Researcher: The site on this DRBM domain-containing protein from Amanita muscaria combines threonine-rich strands with a helix bearing charged side chains. How does a nanobody cover such a surface while satisfying its polar groups?

The target is: MSTVGQPPISTAAPKVLLNNRCKGRANIEYETSKRGLDHQPTYTCAVQINGTTWGTGSGASKKDAENAAAAAAVKHGDERGAFNAF

The starting nanobody is: QVQLVESGGGVVQPGRSLRLSCAASGSTSSIEAMGWYRQAPGKQRELVASINTRTGYTNYADSVKGRFTISRDNSKNTMYLQMNSLKPEDTAVYYCYADAVVRGYTGGLSLYDYWGQGTQVTVSS

Predicted complex (target, then binder):
């Protein structure tokens, strides 16, 4: 088990963590859109697991927004014990 | 805002059945999923069952599969949990929940959750 004050297991790869929490058995879809000013756009993302939204996020890039949404979905599932159904 | 009102909890003997109800009111058009969580003393809250209100997709905790059934009525504002073959380990406070997805003017999405007050289910010999 890793140490160093922060859980190291997902800091760089929240999409991978989400998939692992679902045990590779879920349909995970990222719906990302661009909005805001053309010179400073904001990307927003909702991640759906088997058609149900589990997390949302935003960022300066598509990647950042999707990572934020995935991280939110992991938190949502962990806090509720919802991954017990995968 | 969404308000959730649960009913149907009680004390029953092992092997018996209960049916929980959850009535949703308020801004219910934004609700994407509804379901039930439970929490026994000293244990973490866990999912029991959920249903997607758009697709009808259901999900169940392994511990209740084959015994519990989640359903919605035709109005789609009331959800039920039929709990058959109850066991002492099913003893918990059961919470109705609803997740709502709200789309902003420019298409951004926010997820909000709402919870009922909880109803006690006690299964004891």
């Amino acid at each position: 088990m890793s140490t160093v004050g922060q859980p190291p297991i997902s800091t760089a790869a929240p999409k991978v963590l989400l998939n692992n929490r679902c045990k590779g058995r879920a349909n995970i879809e990222y719906e990302t859109s661009k909005r805001g000013l053309d010179h400073q756009p904001t990307y927003t993302c909702a991640v759906q697991i088997n058609g149900t939204t589990w997390g949302t996020g935003s960022g300066a890039s598509k990647k950042d927004a999707e990572n934020a949404a995935a991280a939110a979905a992991v938190k949502h599932g962990d806090e509720r014990g919802a991954f017990n159904a995968f | 805002q969404v308000q959730l009102v649960e009913s149907g909890g009680g004390v029953v003997q092992p092997g018996r059945s209960l049916r929980l109800s959850c009535a949703a009111s308020g801004s219910t058009s934004s609700i994407e999923a509804m379901g039930w969580y439970r929490q026994a003393p000293g244990k973490q809250r866990e999912l029991v069952a959920s249903i997607n209100t758009r697709t009808g997709y259901t999900n169940y905790a392994d511990s209740v599969k084959g015994r519990f059934t989640i359903s919605r009525d035709n109005s789609k504002n009331t959800m039920y949990l039929q709990m058959n073959s109850l066991k002492p380990e099913d003893t918990a406070v059961y919470y109705c929940y609803a997740d709502a997805v709200v789309r902003g003017y420019t298409g951004g999405l926010s997820l909000y959750d709402y919870w009922g007050q909880g109803t006690q289910v006690t299964v004891s010999s």

Modeller: All the structures and effects here come from predictions of the complex, not from measurements. Numbering is sequential along each chain, with no antibody scheme. Substitutions are always in the binder, and each mutant is compared with the parent sequence, the best design so far.

Researcher: Take D99H+G108D in CDR3. D99 forms a salt bridge with target R80, while G108 only grazes target R35 and T44.

Modeller: Predicted binding is improved, and both substitutions are kept. H99 hydrogen-bonds to the target T53 backbone, and D108 pairs with R35. Binder D113 already engages R80, so moving a negative charge to another arginine may pay, though neither substitution is isolated.

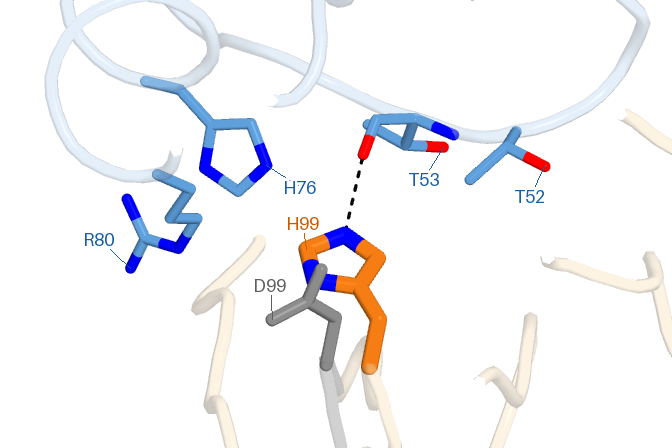
D99H near target T52, T53, H76 and R80, with the old side chain gray, the new one orange and target residues blue. In every panel, a dashed line is a polar contact in that particular model; the text follows the consensus of the predictions, so the two can differ.

Researcher: What about N59M+T106S? N59 in CDR2 brushes target A85 and F86, and the T106 backbone in CDR3 hydrogen-bonds to target R35.

Modeller: This mutant outperforms in silico and becomes the parent sequence. M59 settles against A85 and F86, while S106 only skims R35. Methionine plausibly suits that nonpolar patch better than an amide does.

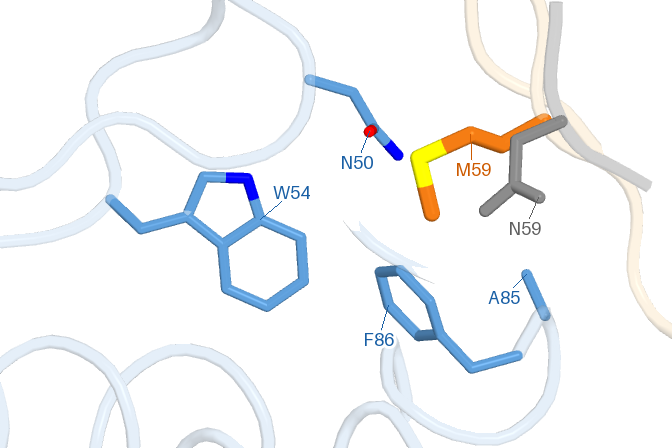
N59M beside target N50, W54, A85 and F86.

Researcher: And L109I+L111K in CDR3? L109 lightly contacts target A46 and T56, and L111 rests on target T53, G55 and T56.

Modeller: Predicted binding is sharply reduced, with no reliable pose. Putting a charge against that uncharged strand may be costly, but isoleucine could contribute too.

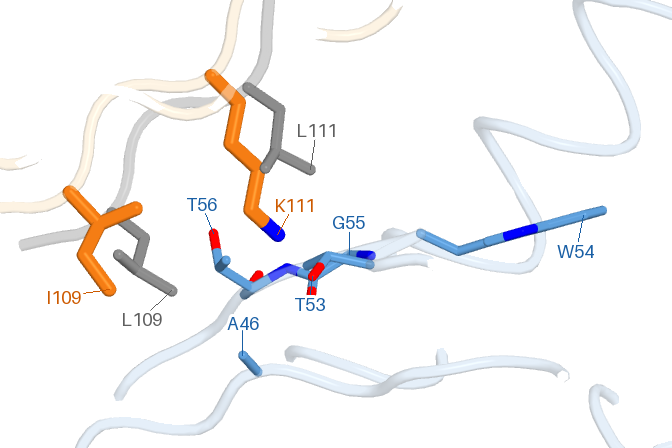
L109I+L111K laid onto the parent pose, near target A46, T53, W54, G55 and T56.

Researcher: How does D108G+L111P fare? D108 pairs with target R35, and L111 covers the same strand.

Modeller: The calculation strongly disfavors it and cannot place the binder with confidence. Glycine cannot form the salt bridge, and proline restricts the loop backbone, so either could be responsible.

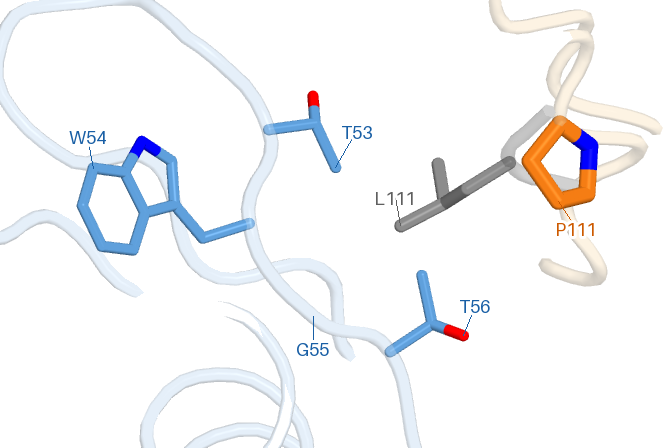
L111P with target T53, W54, G55 and T56.

Researcher: Consider D108L+D113N. These CDR3 aspartates form salt bridges with target R35 and R80, respectively.

Modeller: The pair is expected to hurt badly. L108 leans on target T44, and N113 scarcely reaches R80. Framework Q44 and L47 gain hydrogen bonds to the target backbone, which apparently cannot make up for two lost charge pairs.

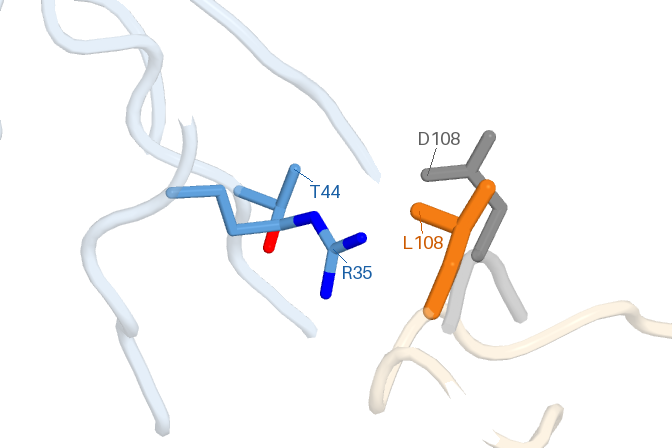
D108L near target R35 and T44.

Researcher: What of N52K+Y97G? Binder N52 in CDR2 hydrogen-bonds to target T52 and the G51 backbone. Y97 in CDR3 grazes target H76 and R80.

Modeller: It underperforms in silico. K52 keeps the G51 bond and lies against that residue but loses target T52, while G97 has no lasting contact. A short amide may bridge the two partners better, though removing the tyrosine ring could also matter.

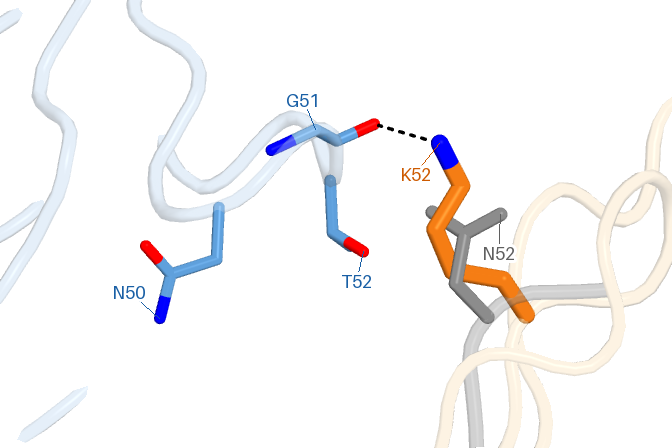
N52K with target N50, G51 and T52.

Researcher: Then Y97F+L111V? Y97 has those light contacts with target H76 and R80, and L111 lies across target T53, G55 and T56.

Modeller: Predicted binding drops steeply. F97 makes no stable contact, and V111 only brushes T53 and T56. Valine may be too short to cover the strand, although the tyrosine hydroxyl goes as well.

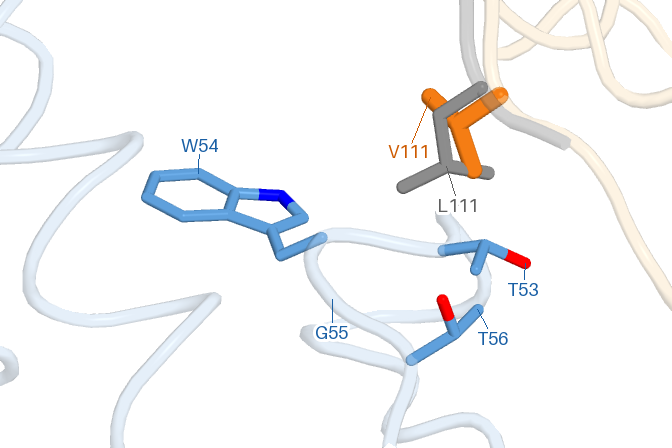
L111V beside target T53, W54, G55 and T56.

Researcher: What happens with E32D+Y57H? E32 in CDR1 lies against target T52 and T53, hydrogen-bonding to both the side chain and backbone of T53. Y57 in CDR2 touches and hydrogen-bonds to target N50.

Modeller: This mutant is heavily disfavored by the calculation. D32 retains only the backbone bond, and H57 touches N50 without a hydrogen bond. Both replacements are shorter, so reach is a likely problem.

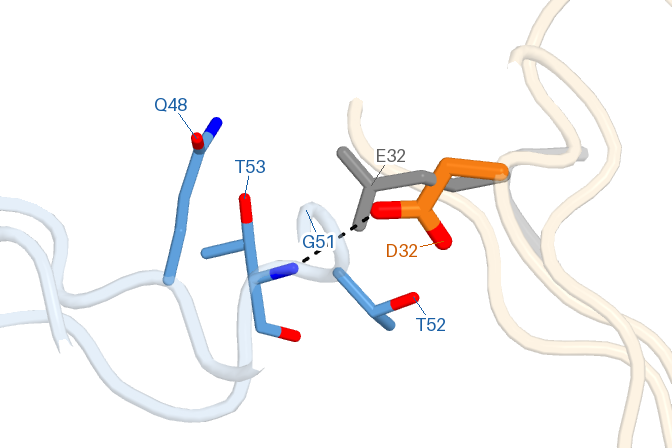
E32D near target Q48, G51, T52 and T53.

Researcher: And H99S+L111D? H99 bonds to the target T53 backbone, and L111 rests on T53, G55 and T56.

Modeller: It underperforms by a wide margin in silico. The pose shifts, and neither new residue keeps a steady contact. Binder L47 loses its bond to target N84, and D108 its salt bridge. A carboxylate is probably a poor substitute for leucine here, and serine may fall short of the backbone.

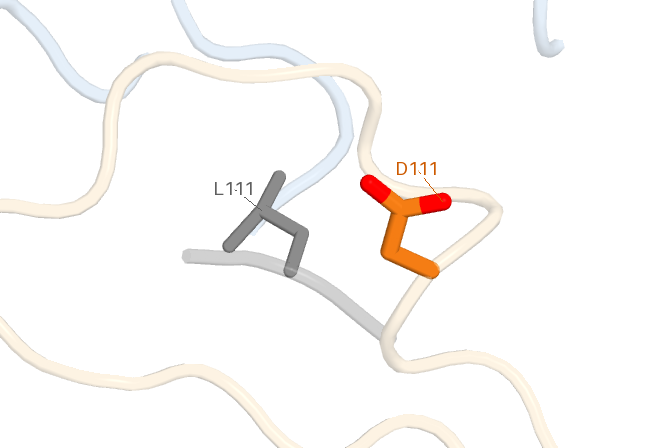
L111D, with the parent binder laid onto the new pose and no target residue close enough to draw.

Researcher: How about V101M+G107K in CDR3? V101 just grazes target T53, and G107 has no regular partner.

Modeller: Predicted binding is greatly reduced. Yet M101 sits against T53, K107 brushes target T44, and binder L109 gains contact with target A46. These contacts do not explain the loss.

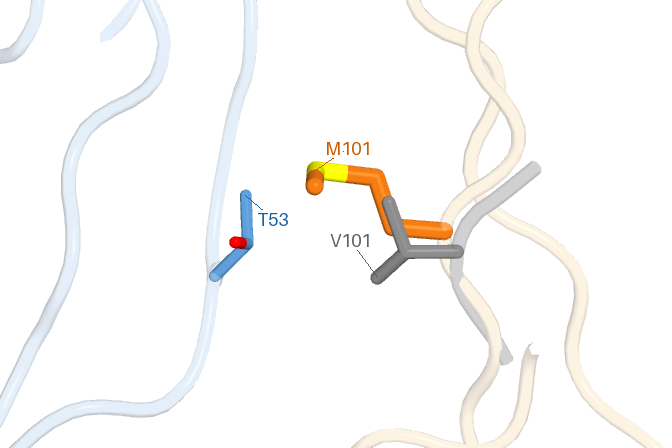
V101M beside target T53.

Researcher: Take V101S+D113Q. V101 has that faint contact with target T53, and D113 pairs with target R80.

Modeller: Together they are expected to hurt severely, and no dependable pose emerges. Neutralizing the partner of R80 is a plausible cause, but serine's share is unknown.

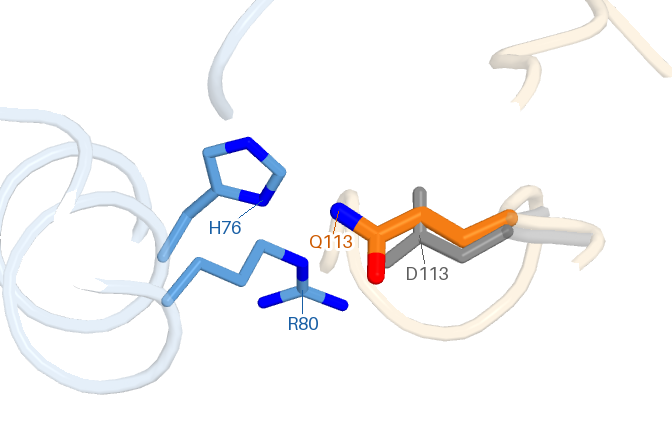
D113Q laid onto the parent pose, near target H76 and R80.

Researcher: What about M59N+D113Q? M59 nestles against target A85 and F86, and D113 has the R80 salt bridge.

Modeller: The calculation strongly disfavors this pair. N59 only skims the patch, while Q113 touches and hydrogen-bonds to R80. A neutral hydrogen bond may not replace a charge pair, and the thinner nonpolar contact probably adds to the cost.

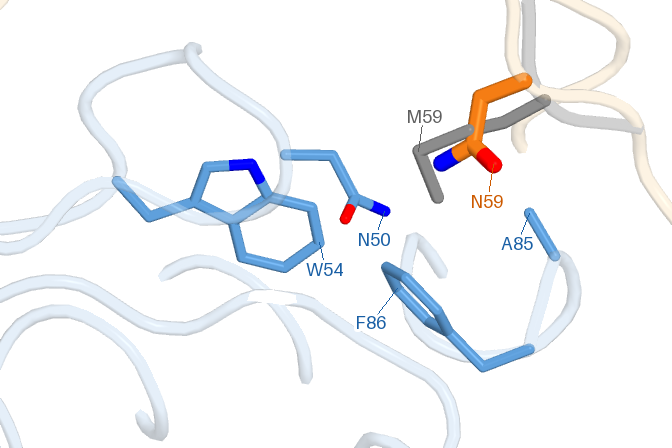
M59N with target N50, W54, A85 and F86.

Researcher: And L111N+D113E? L111 covers target T53, G55 and T56, while D113 engages target R80.

Modeller: Predicted binding is much reduced, and the pose is uncertain. Glutamate preserves the charge, so suspicion falls more on the polar replacement for leucine, though that is an inference.

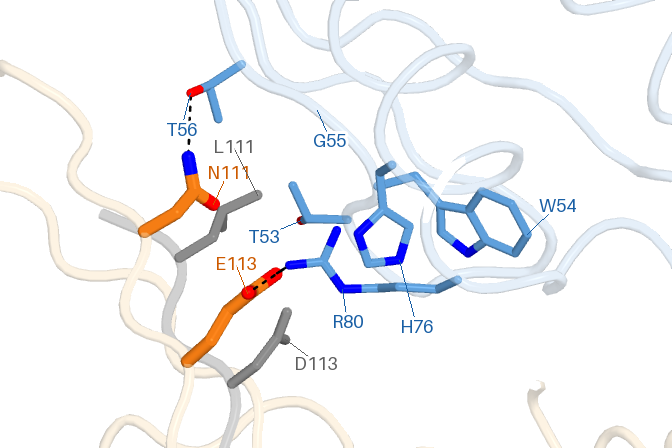
L111N+D113E with target T53, W54, G55, T56, H76 and R80.

Researcher: How does S110L+D113E fare? S110 in CDR3 has no consistent target contact, and D113 pairs with target R80.

Modeller: It is favored by the calculation and becomes the parent sequence. E113 keeps the salt bridge and adds a hydrogen bond to target H76, probably through its extra reach. Framework Q44 and L47 gain bonds to the target helix backbone, while L111 leaves target G55 and T56. L110 has no steady partner but could act indirectly. Glutamate is evidently tolerated, which further implicates L111N in the previous mutant.

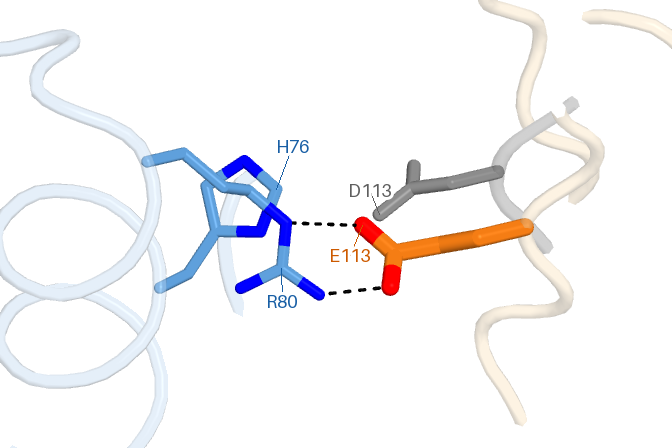
D113E near target H76 and R80.

Researcher: Consider E32Q+L111I. E32 lies against target T52 and T53 and bonds twice to T53. L111 now rests on target T53 and W54.

Modeller: This mutant substantially underperforms in silico. Q32 keeps both hydrogen bonds but loses the close packing, while I111 touches target T53, W54 and G55. Elsewhere some contacts form, but binder L47, M59 and D108 lose theirs with target G81, W54 and S58, respectively. Small changes may be unsettling the wider fit.

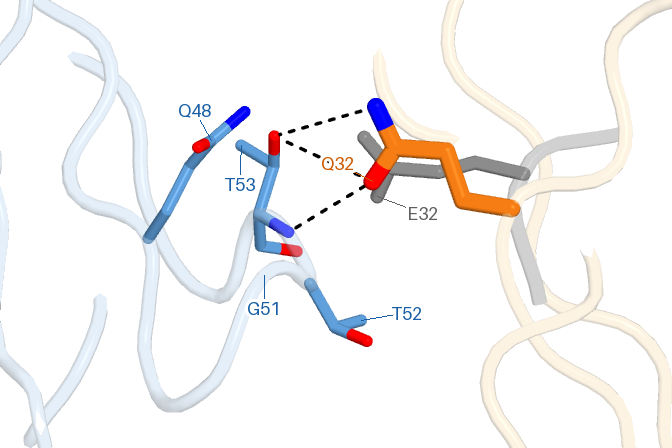
E32Q with target Q48, G51, T52 and T53.

Researcher: What of Y57T+H99Y? Y57 touches and bonds to target N50, and H99 bonds to the target T53 backbone.

Modeller: It is expected to hurt considerably. T57 hardly reaches N50. Y99 keeps the backbone bond and presses on target T52 and T53, but binder E32 and L111 each lose a contact there. The larger ring may crowd its neighbours, and threonine looks too short.

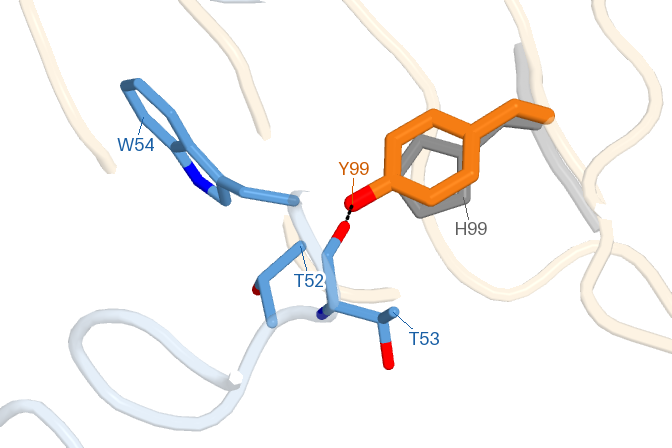
H99Y beside target T52, T53 and W54.

Researcher: And E32Q+T55N? E32 holds target T52 and T53 as before, while binder T55 in CDR2 has no stable contact.

Modeller: Predicted binding is far lower. N55 gains a bond to the target N50 backbone, and Q32 again keeps its hydrogen bonds without the packing. Two losses sharing E32Q suggest that glutamate matters, though neither isolates it.

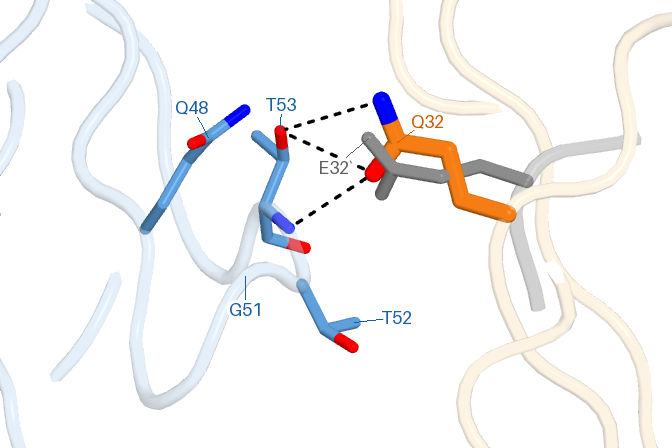
E32Q near target Q48, G51, T52 and T53.

Researcher: Which design comes out best overall?

Modeller: The one carrying N59M+D99H+T106S+G108D+S110L+D113E. Its predicted binding is greatly improved over the start, and its modelled interface is moderately confident.

Its sequence is: QVQLVESGGGVVQPGRSLRLSCAASGSTSSIEAMGWYRQAPGKQRELVASINTRTGYTMYADSVKGRFTISRDNSKNTMYLQMNSLKPEDTAVYYCYAHAVVRGYSGDLLLYEYWGQGTQVTVSS

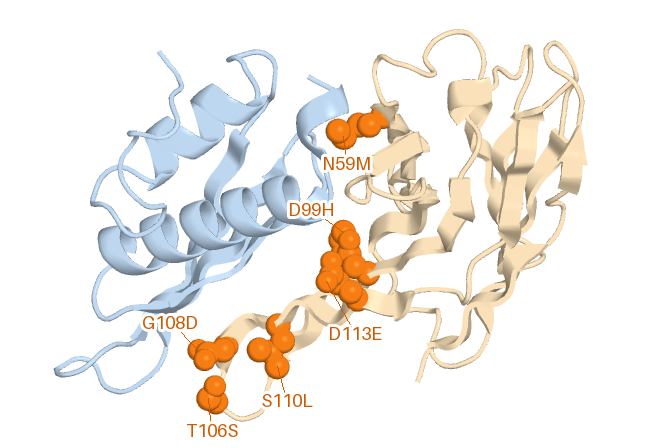
The final complex, with the target pale blue, the binder pale orange and the side chains that differ from the start as orange spheres.

Researcher: So what does this target want from a binder?

Modeller: The predictions favor an acid at binder position 113 facing target R80, with glutamate also reaching H76. Framework Y37, Q44 and L47 support that helical side. They favor nonpolar cover from M59 on target W54, A85 and F86, and from L109 and L111 on the strands. Well-fitted polar groups complete the interface: E32 and H99 at target T53, and N52 and Y57 around target N50 to T52. Aspartate is favored at 108, although in the final model it bonds to target S58 instead of pairing with R35.

Since substitutions come in pairs, individual preferences remain inferences. The calculations argue against neutralizing 32, 108 or 113, shortening 32 or 57, and replacing L111, even with another nonpolar residue.